Fitting an antibody to a Nocardia DUF4351 protein

This site on the DUF4351 domain-containing protein from Nocardia mixes nonpolar side chains with charged ones, across helices and a short connecting loop. A binder must cover the greasy patches while leaving polar groups either paired or in water. No measured binding data enter here: every structure and outcome is a prediction.

Target: MSTADRLRAEGEARGEMRGRAETVLEQLALRFGPVSVAISGRVRAADIAELRLWTVRVLDSDSLDAVFE

Starting antibody Fv: VH: EVQLVESGGGLVQPGGSLRLSCAASGFDFSGALMNWVRQAPGKGLEWVGEIWQLLNIVTTHYAESVKGRFTISRDDSKNSLYLQMNSLKTEDTAVYYCARDLVYVPPYPDEGDDDMPWGQGTTVTVSS VL: DIVMTQTPLSLSVTPGQPASISCKSSQSLRQTDDISDLNWVLQKPGQSPQRLIYEASNRFSGVPDRFSGSGSGTDFTLKISRVEAEDVGVYYCMQTKPPSTFGQGTKLEIK

Folding the sequences together gives this model.
């Protein structure tokens, strides 16, 4: 794998992570109202496994706290 | 350089109406959660209501004391927030402030921008 | 509505001494784990309110580090490690879950 291929793959992964984080934040805001600075920071710093989990939990949770447990 | 400037206050009789304006600059107004807060003479701060939007859906909330009489609206093309006050009562006499909240509302806000001043206020006097 | 109760309602402090203000909410302000949506606001004499603390413990830009916030859930504290003359005014705690509510205010004076 060339250096250029590696850099491209890393850029695509960061773009996917950012897109997933923004989707989670939109879903949180739709369900629970405006998202605090702390929660926004936590979502934007999350890994893919956390984002996938939280995407599912936003649909089912009764509270903001339950999403992140 | 965030600025909020309230206007439209004045003297009005009970049962009357008044419309307040808040001109905003220095931040992304369309993504902001905006509030009206009031302070009666010699009293503490009292929240009046809020407005925000997400995906073109506008959400408002009001204090029970003003619900049904006051309406908050916004015009993003003018960076302006409004408070329409109807059926005014003497207890609505106060200085009215507009203020931005420090919360994230999609789309993504500017990073590191926590310059959150209140406006200077505009005075509403409701008396017979 | 969430009732916010501040103590004391008035405080007179010698310059250079610490000050402490308590705020209690009638319901938990906990969003997750240790994140609580509690704000502190200062209104200096003749001025509009200005923001001090968000999320219980985070200072806004330009707020001196002698101000610190702590607490979670229902019990919160604002501390000023060394009171200065410019700190005079009324301090309010505030929660922002609609309908948003303020404490009664604590008037800080220099003696």

Numbering is sequential along each chain. Binder residues are marked heavy or light; all others are the target's. Each mutant is built from and compared with the incumbent, the best design so far.

Problem. Where does the mutant with heavy D28T, Y104G and Y108P stand against the starting design?

Solution. Behind it in predicted binding. Glycine strips CDR-H3 of heavy Tyr104's ring, which lies against target Leu25, Val35, Ser40 and Arg44. The other replaced residues make little contact, so this loss is the likeliest cause, though the mutant's pose is uncertain.

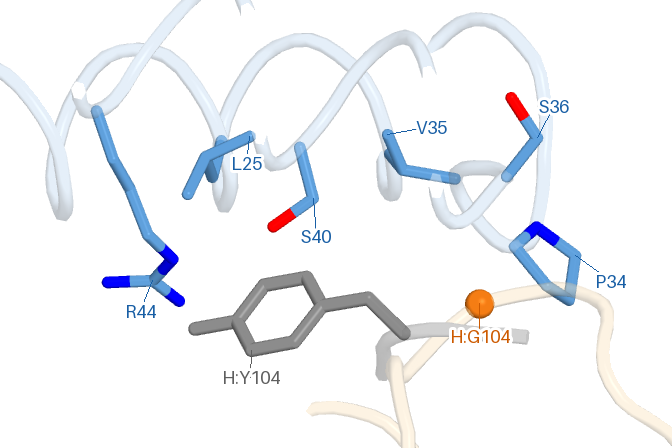
Heavy Y104G overlaid on the earlier pose near target Leu25, Val35 and Arg44, with the old side chain gray, the new orange and the target blue. Only one of the repeated predictions is pictured each time, with dashes for its possible hydrogen bonds; the description keeps to bonds found in a majority of the models.

Problem. Sort heavy V103T, Y104F and G112P into a bin: stronger, weaker or unchanged.

Solution. Predicted weaker. Threonine adds polarity where heavy Val103 meets target Pro34, phenylalanine removes a hydroxyl, and proline restricts CDR-H3. Without a reliable pose, any could be responsible.

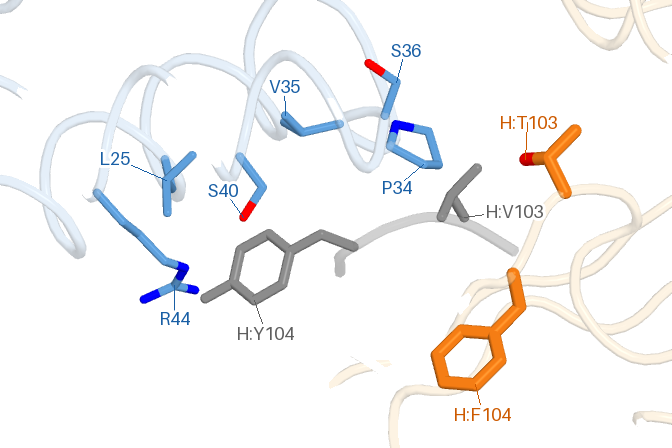
Heavy Y104F and V103T overlaid on the earlier pose near target Leu25, Pro34 and Arg44.

Problem. Is the binder improved by heavy V103I and P109S with light R30Y?

Solution. Apparently not; predicted binding hardly changes. Heavy Ile103 still meets target Pro34. CDR-L1 loses light Arg30's salt bridge to target Asp65, although light Asp33 gains a backbone hydrogen bond there, perhaps compensating.

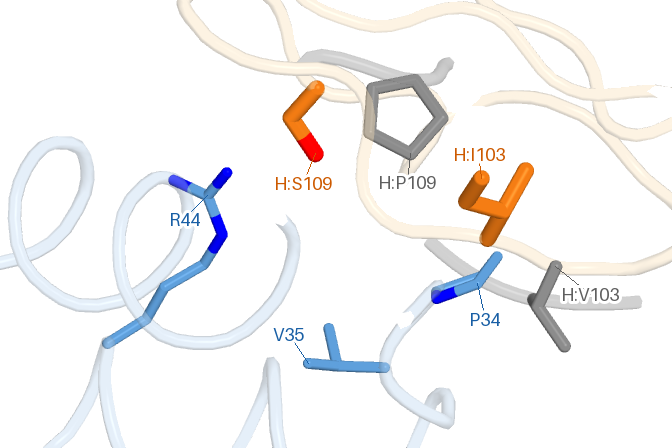
Heavy V103I and P109S with target Pro34, Val35 and Arg44.

Problem. Would dropping heavy L102N with light Q31E and I35V mean missing a better binder?

Solution. Yes, it is predicted to bind better and becomes the incumbent. Light Glu31 keeps the hydrogen bond to target Ser36 and adds contact with Leu64, a possible source of the gain. Light Val35 still covers target Ala38, while heavy Asn102 only grazes Val37.

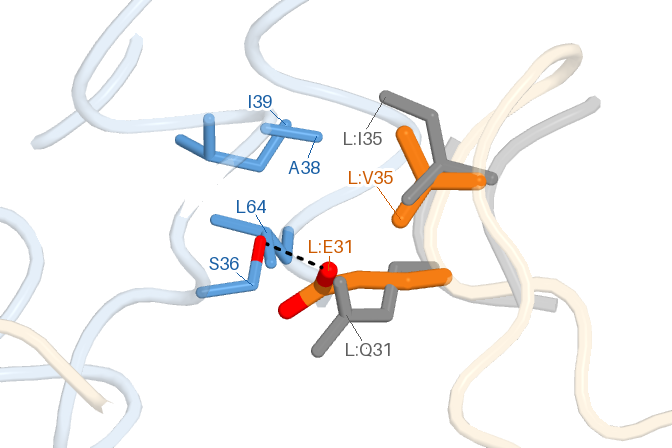
Light Q31E and I35V with target Ser36, Ala38 and Leu64.

Problem. Does the mutant with heavy W52S, V103L and G112V hold the target as well as before?

Solution. No, its predicted hold is far weaker, and no dependable pose emerges. Heavy Trp52 in CDR-H2 rests against target Gly33 and Pro34, a surface serine is probably too small to cover. The bulkier CDR-H3 residues may also contribute.

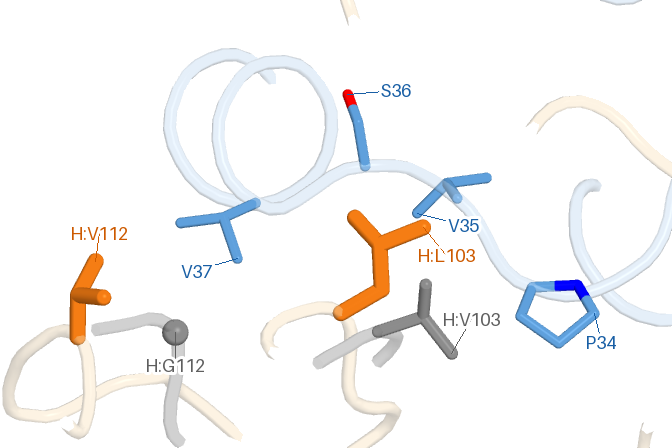
Heavy V103L and G112V with target Pro34 through Val37.

Problem. Do heavy Y104G, P106I and D110S damage the interface?

Solution. Yes, predicted binding suffers greatly. In this incumbent, heavy Tyr104 hydrogen-bonds to target Glu22 and Arg44, heavy Pro106 touches Leu25 and Glu26, and heavy Asp110 forms a salt bridge with Arg44. The mutant cannot be placed reliably, but removing these partners plausibly unseats CDR-H3.

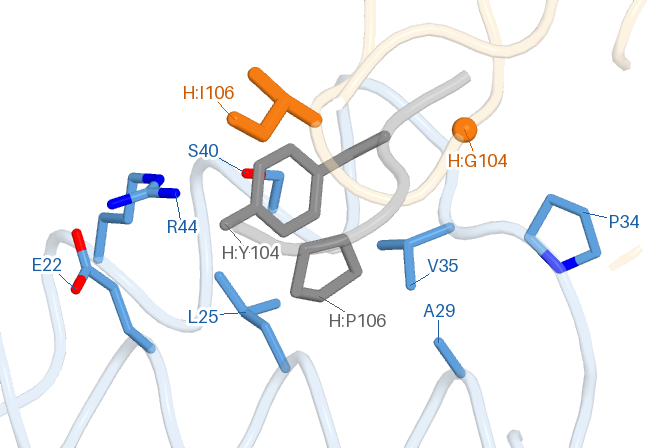
Heavy Y104G and P106I with target Glu22, Leu25 and Arg44.

Problem. Where do heavy L54V and P106N with light R30I stand against the incumbent?

Solution. Far behind in predicted binding, with the pose unresolved. Shortening heavy Leu54, which meets target Ala29 and Leu30, and replacing heavy Pro106 may loosen the hold on that helix. Light Arg30 has little contact left to lose.

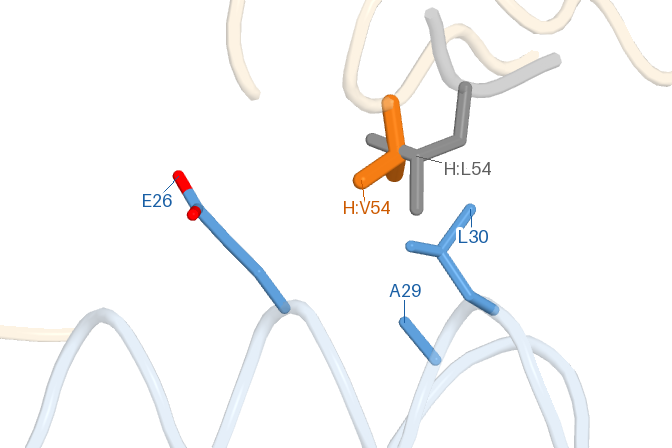
Heavy L54V with target Glu26, Ala29 and Leu30.

Problem. Which bin takes heavy V103R, P106K and P109E: stronger, weaker or unchanged?

Solution. Predicted stronger, making it the incumbent. Where valine meets only target Pro34, heavy Arg103 extends along Val35 and Ser36 too, suggesting that its length helps. Heavy Lys106 gives up proline's contacts with target Leu25 and Glu26, and heavy Glu109 finds no steady partner.

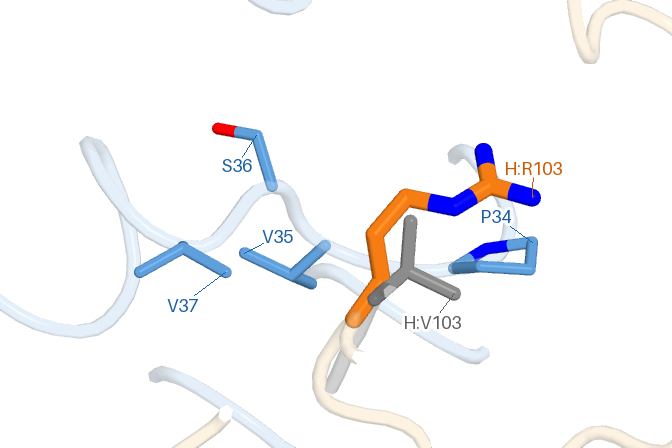
Heavy V103R with target Pro34 through Val37.

Problem. Is the binder improved by heavy D114K with light L29V and D33E?

Solution. It appears so in the prediction, and this mutant becomes the incumbent. Light Glu33 gains a backbone hydrogen bond to target Asp65, although their negative charges remain close, and light Glu31 engages Ser36 more fully. Neither heavy Lys114 nor light Val29 makes steady contact, so any contribution is presumably indirect.

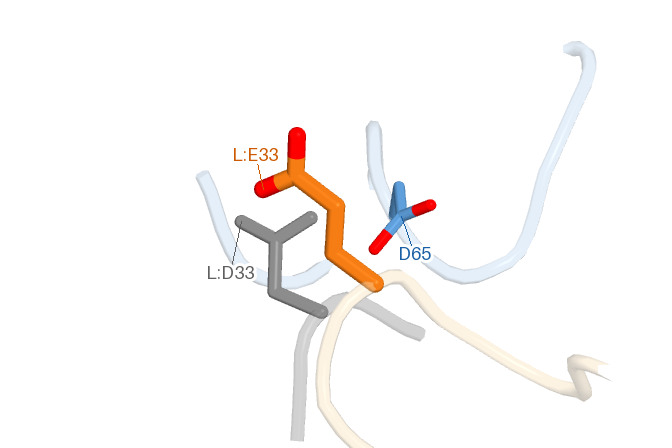
Light D33E with target Asp65.

Problem. Would dropping heavy V105Y with light T32N and V35Q mean missing a better binder?

Solution. No; predicted binding declines sharply. Heavy Val105 now fits against target Leu25, Glu26 and Ala29, and tyrosine loses Ala29. Light Asn32 only brushes target Ile39 and Leu64, which threonine covers. Small branched side chains may suit these patches better.

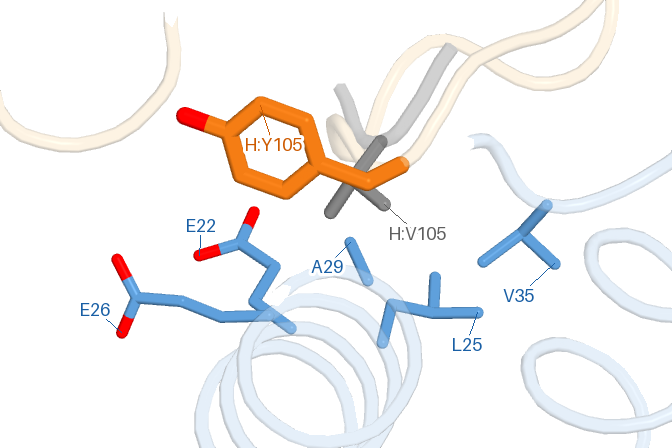
Heavy V105Y with target Leu25, Glu26 and Ala29.

Problem. With heavy R103P and K106F and light E33K, does the binder hold on as well?

Solution. No, far less well in the prediction. Heavy Pro103 trades the stretch from target Pro34 to Ser36 for Val37, and heavy Phe106 loses lysine's backbone hydrogen bond to Arg44. Light Lys33 keeps its bond to target Asp65, so CDR-H3 is the likelier culprit.

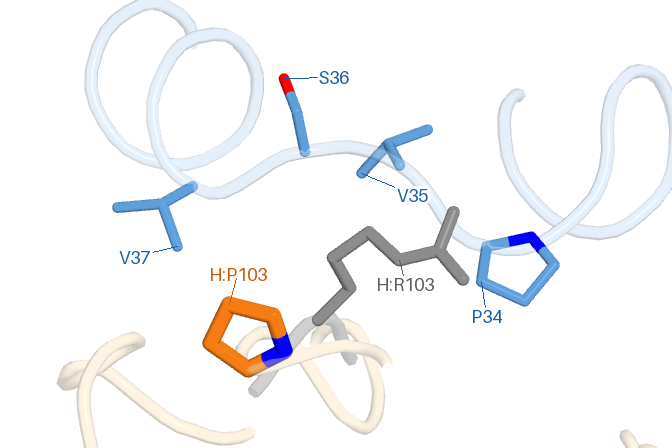
Heavy R103P with target Pro34 through Val37.

Problem. Do heavy W52Y and P107W with light E31A damage the interface?

Solution. No, predicted binding holds about level, and the incumbent stays. Heavy Tyr52 retains only target Pro34, and light Ala31 loses the hydrogen bonds to Ser36. Heavy Trp107 may offset this by spreading across target Arg18, Ala21, Glu22 and Arg44.

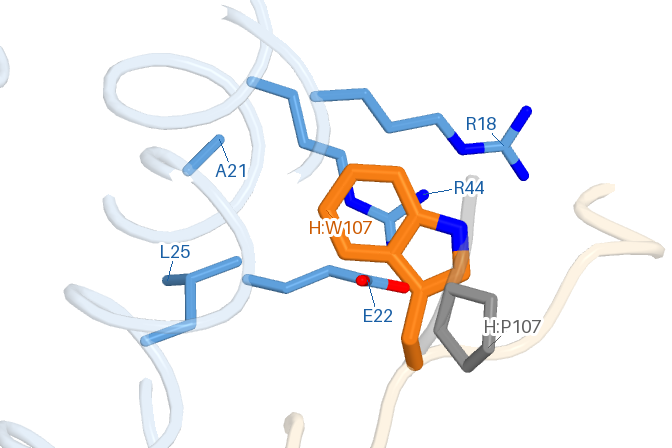
Heavy P107W with target Arg18, Ala21, Glu22 and Arg44.

Problem. Where does heavy K106S with light E31D and V35G stand against the incumbent?

Solution. Far behind in predicted binding. The shorter light Asp31 loses target Ser36 and Leu64, light Gly35 leaves Ala38, and heavy Ser106 loses the bond to Arg44. Heavy Arg103 also slips off target Val35 and Ser36, suggesting a wider loosening.

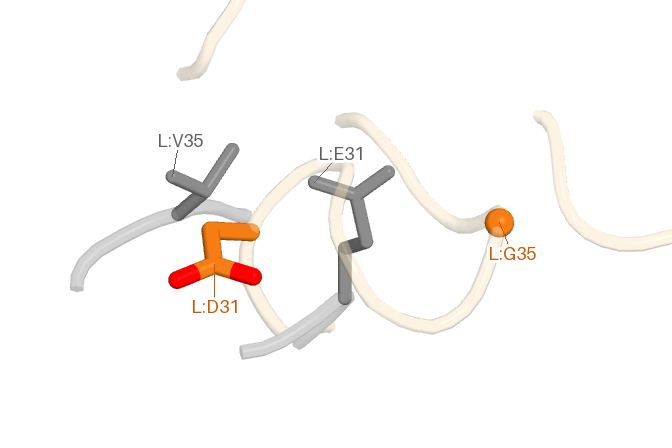
Light E31D and V35G, with the old binder overlaid on the new pose and no target residue near enough to draw.

Problem. Sort heavy V105Y with light E31I and E55S as stronger, weaker or unchanged.

Solution. Predicted much weaker. Heavy Tyr105 leaves the target helix, and light Ile31 loses the bonds to target Ser36. In CDR-L2, light Glu55 hydrogen-bonds to the backbone of target Val37 and Ala38. A carboxylate suits the exposed amides at a helix's start, and serine probably cannot reach them.

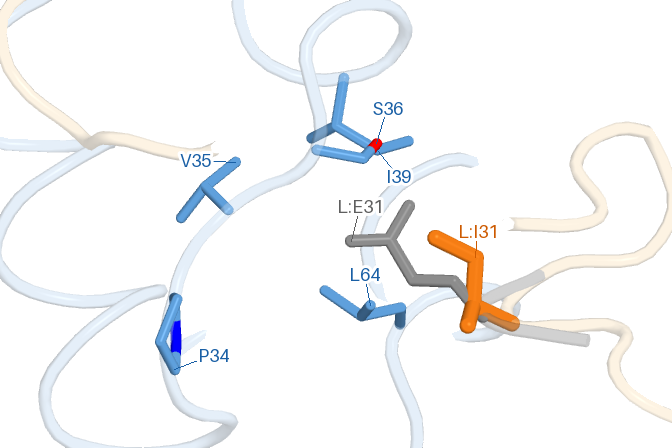
Light E31I with target Ser36, Ile39 and Leu64.

Problem. Is the binder improved by heavy Y104N, Y108G and G112A?

Solution. Apparently not; predicted binding is about the same, and the incumbent stays. Heavy Tyr104 now only grazes target Val35, which may make it dispensable. Heavy Ala112 gains target Val37, but the contacts do not clearly explain why losing heavy Tyr108's hold on Arg18 and Arg44 is tolerated.

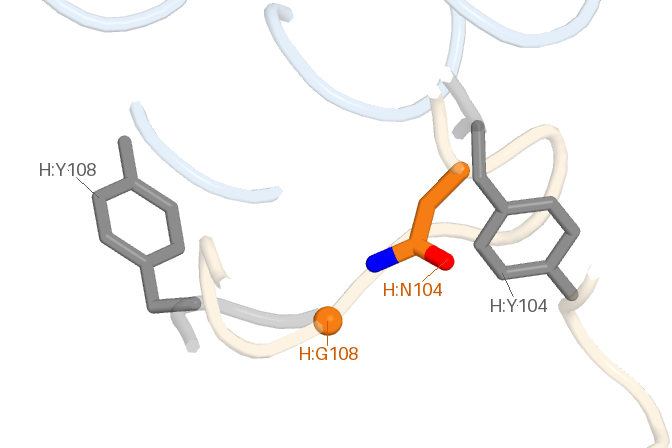
Heavy Y108G and Y104N, with the old binder overlaid on the new pose and no target residue near enough to draw.

Problem. Do heavy L33Y, W52L and V105R damage the interface?

Solution. Yes, predicted binding suffers. Heavy Tyr33 in CDR-H1 keeps target Pro34, but heavy Leu52 loses Ala29 and Gly33, and heavy Arg105 abandons Leu25, Glu26 and Ala29. Reduced nonpolar coverage is a plausible cause.

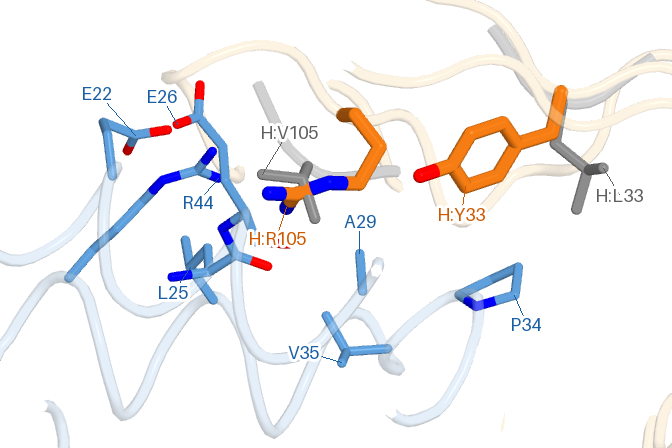
Heavy V105R and L33Y with target Leu25, Glu26, Ala29 and Pro34.

The best design carries heavy L102N, V103R, P106K, P109E and D114K with light L29V, Q31E, D33E and I35V. It is predicted to bind far better than the start, with moderate confidence in its interface.

Final design: VH: EVQLVESGGGLVQPGGSLRLSCAASGFDFSGALMNWVRQAPGKGLEWVGEIWQLLNIVTTHYAESVKGRFTISRDDSKNSLYLQMNSLKTEDTAVYYCARDNRYVKPYEDEGDKDMPWGQGTTVTVSS VL: DIVMTQTPLSLSVTPGQPASISCKSSQSVRETEDVSDLNWVLQKPGQSPQRLIYEASNRFSGVPDRFSGSGSGTDFTLKISRVEAEDVGVYYCMQTKPPSTFGQGTKLEIK

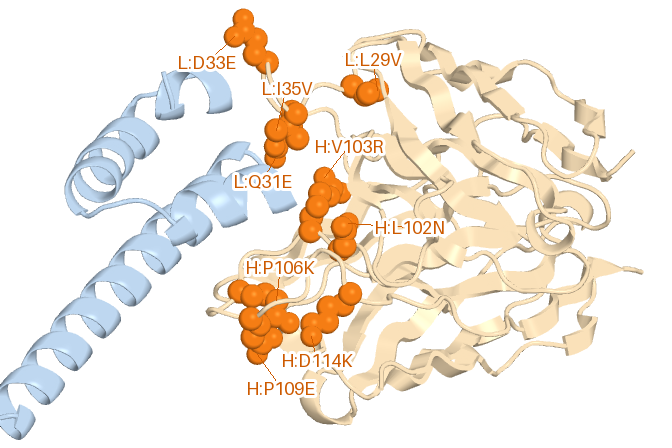
The final complex, with the target pale blue, the binder pale orange and side chains changed from the start as orange spheres.

The predictions favor surrounding the target loop from Gly33 to Ser36 with an aromatic at heavy 52, a nonpolar residue at heavy 33, a long arginine at heavy 103 and a hydrogen-bonding glutamate at light 31. On the helices, they favor heavy Leu54 and Val105 and light Thr32 and Val35 for close packing, with light Glu55 bonding to the backbone of target Val37 and Ala38. Heavy Lys106 and light Glu33 add backbone hydrogen bonds to target Arg44 and Asp65, respectively.

They disfavor mutants with bulky residues at heavy 105, no ring at heavy 52, proline at heavy 103, or shortened side chains at light 35 and 55. Because substitutions come in groups, each preference is an inference, and heavy Tyr104 suggests that a residue's importance can fade as its neighbors change.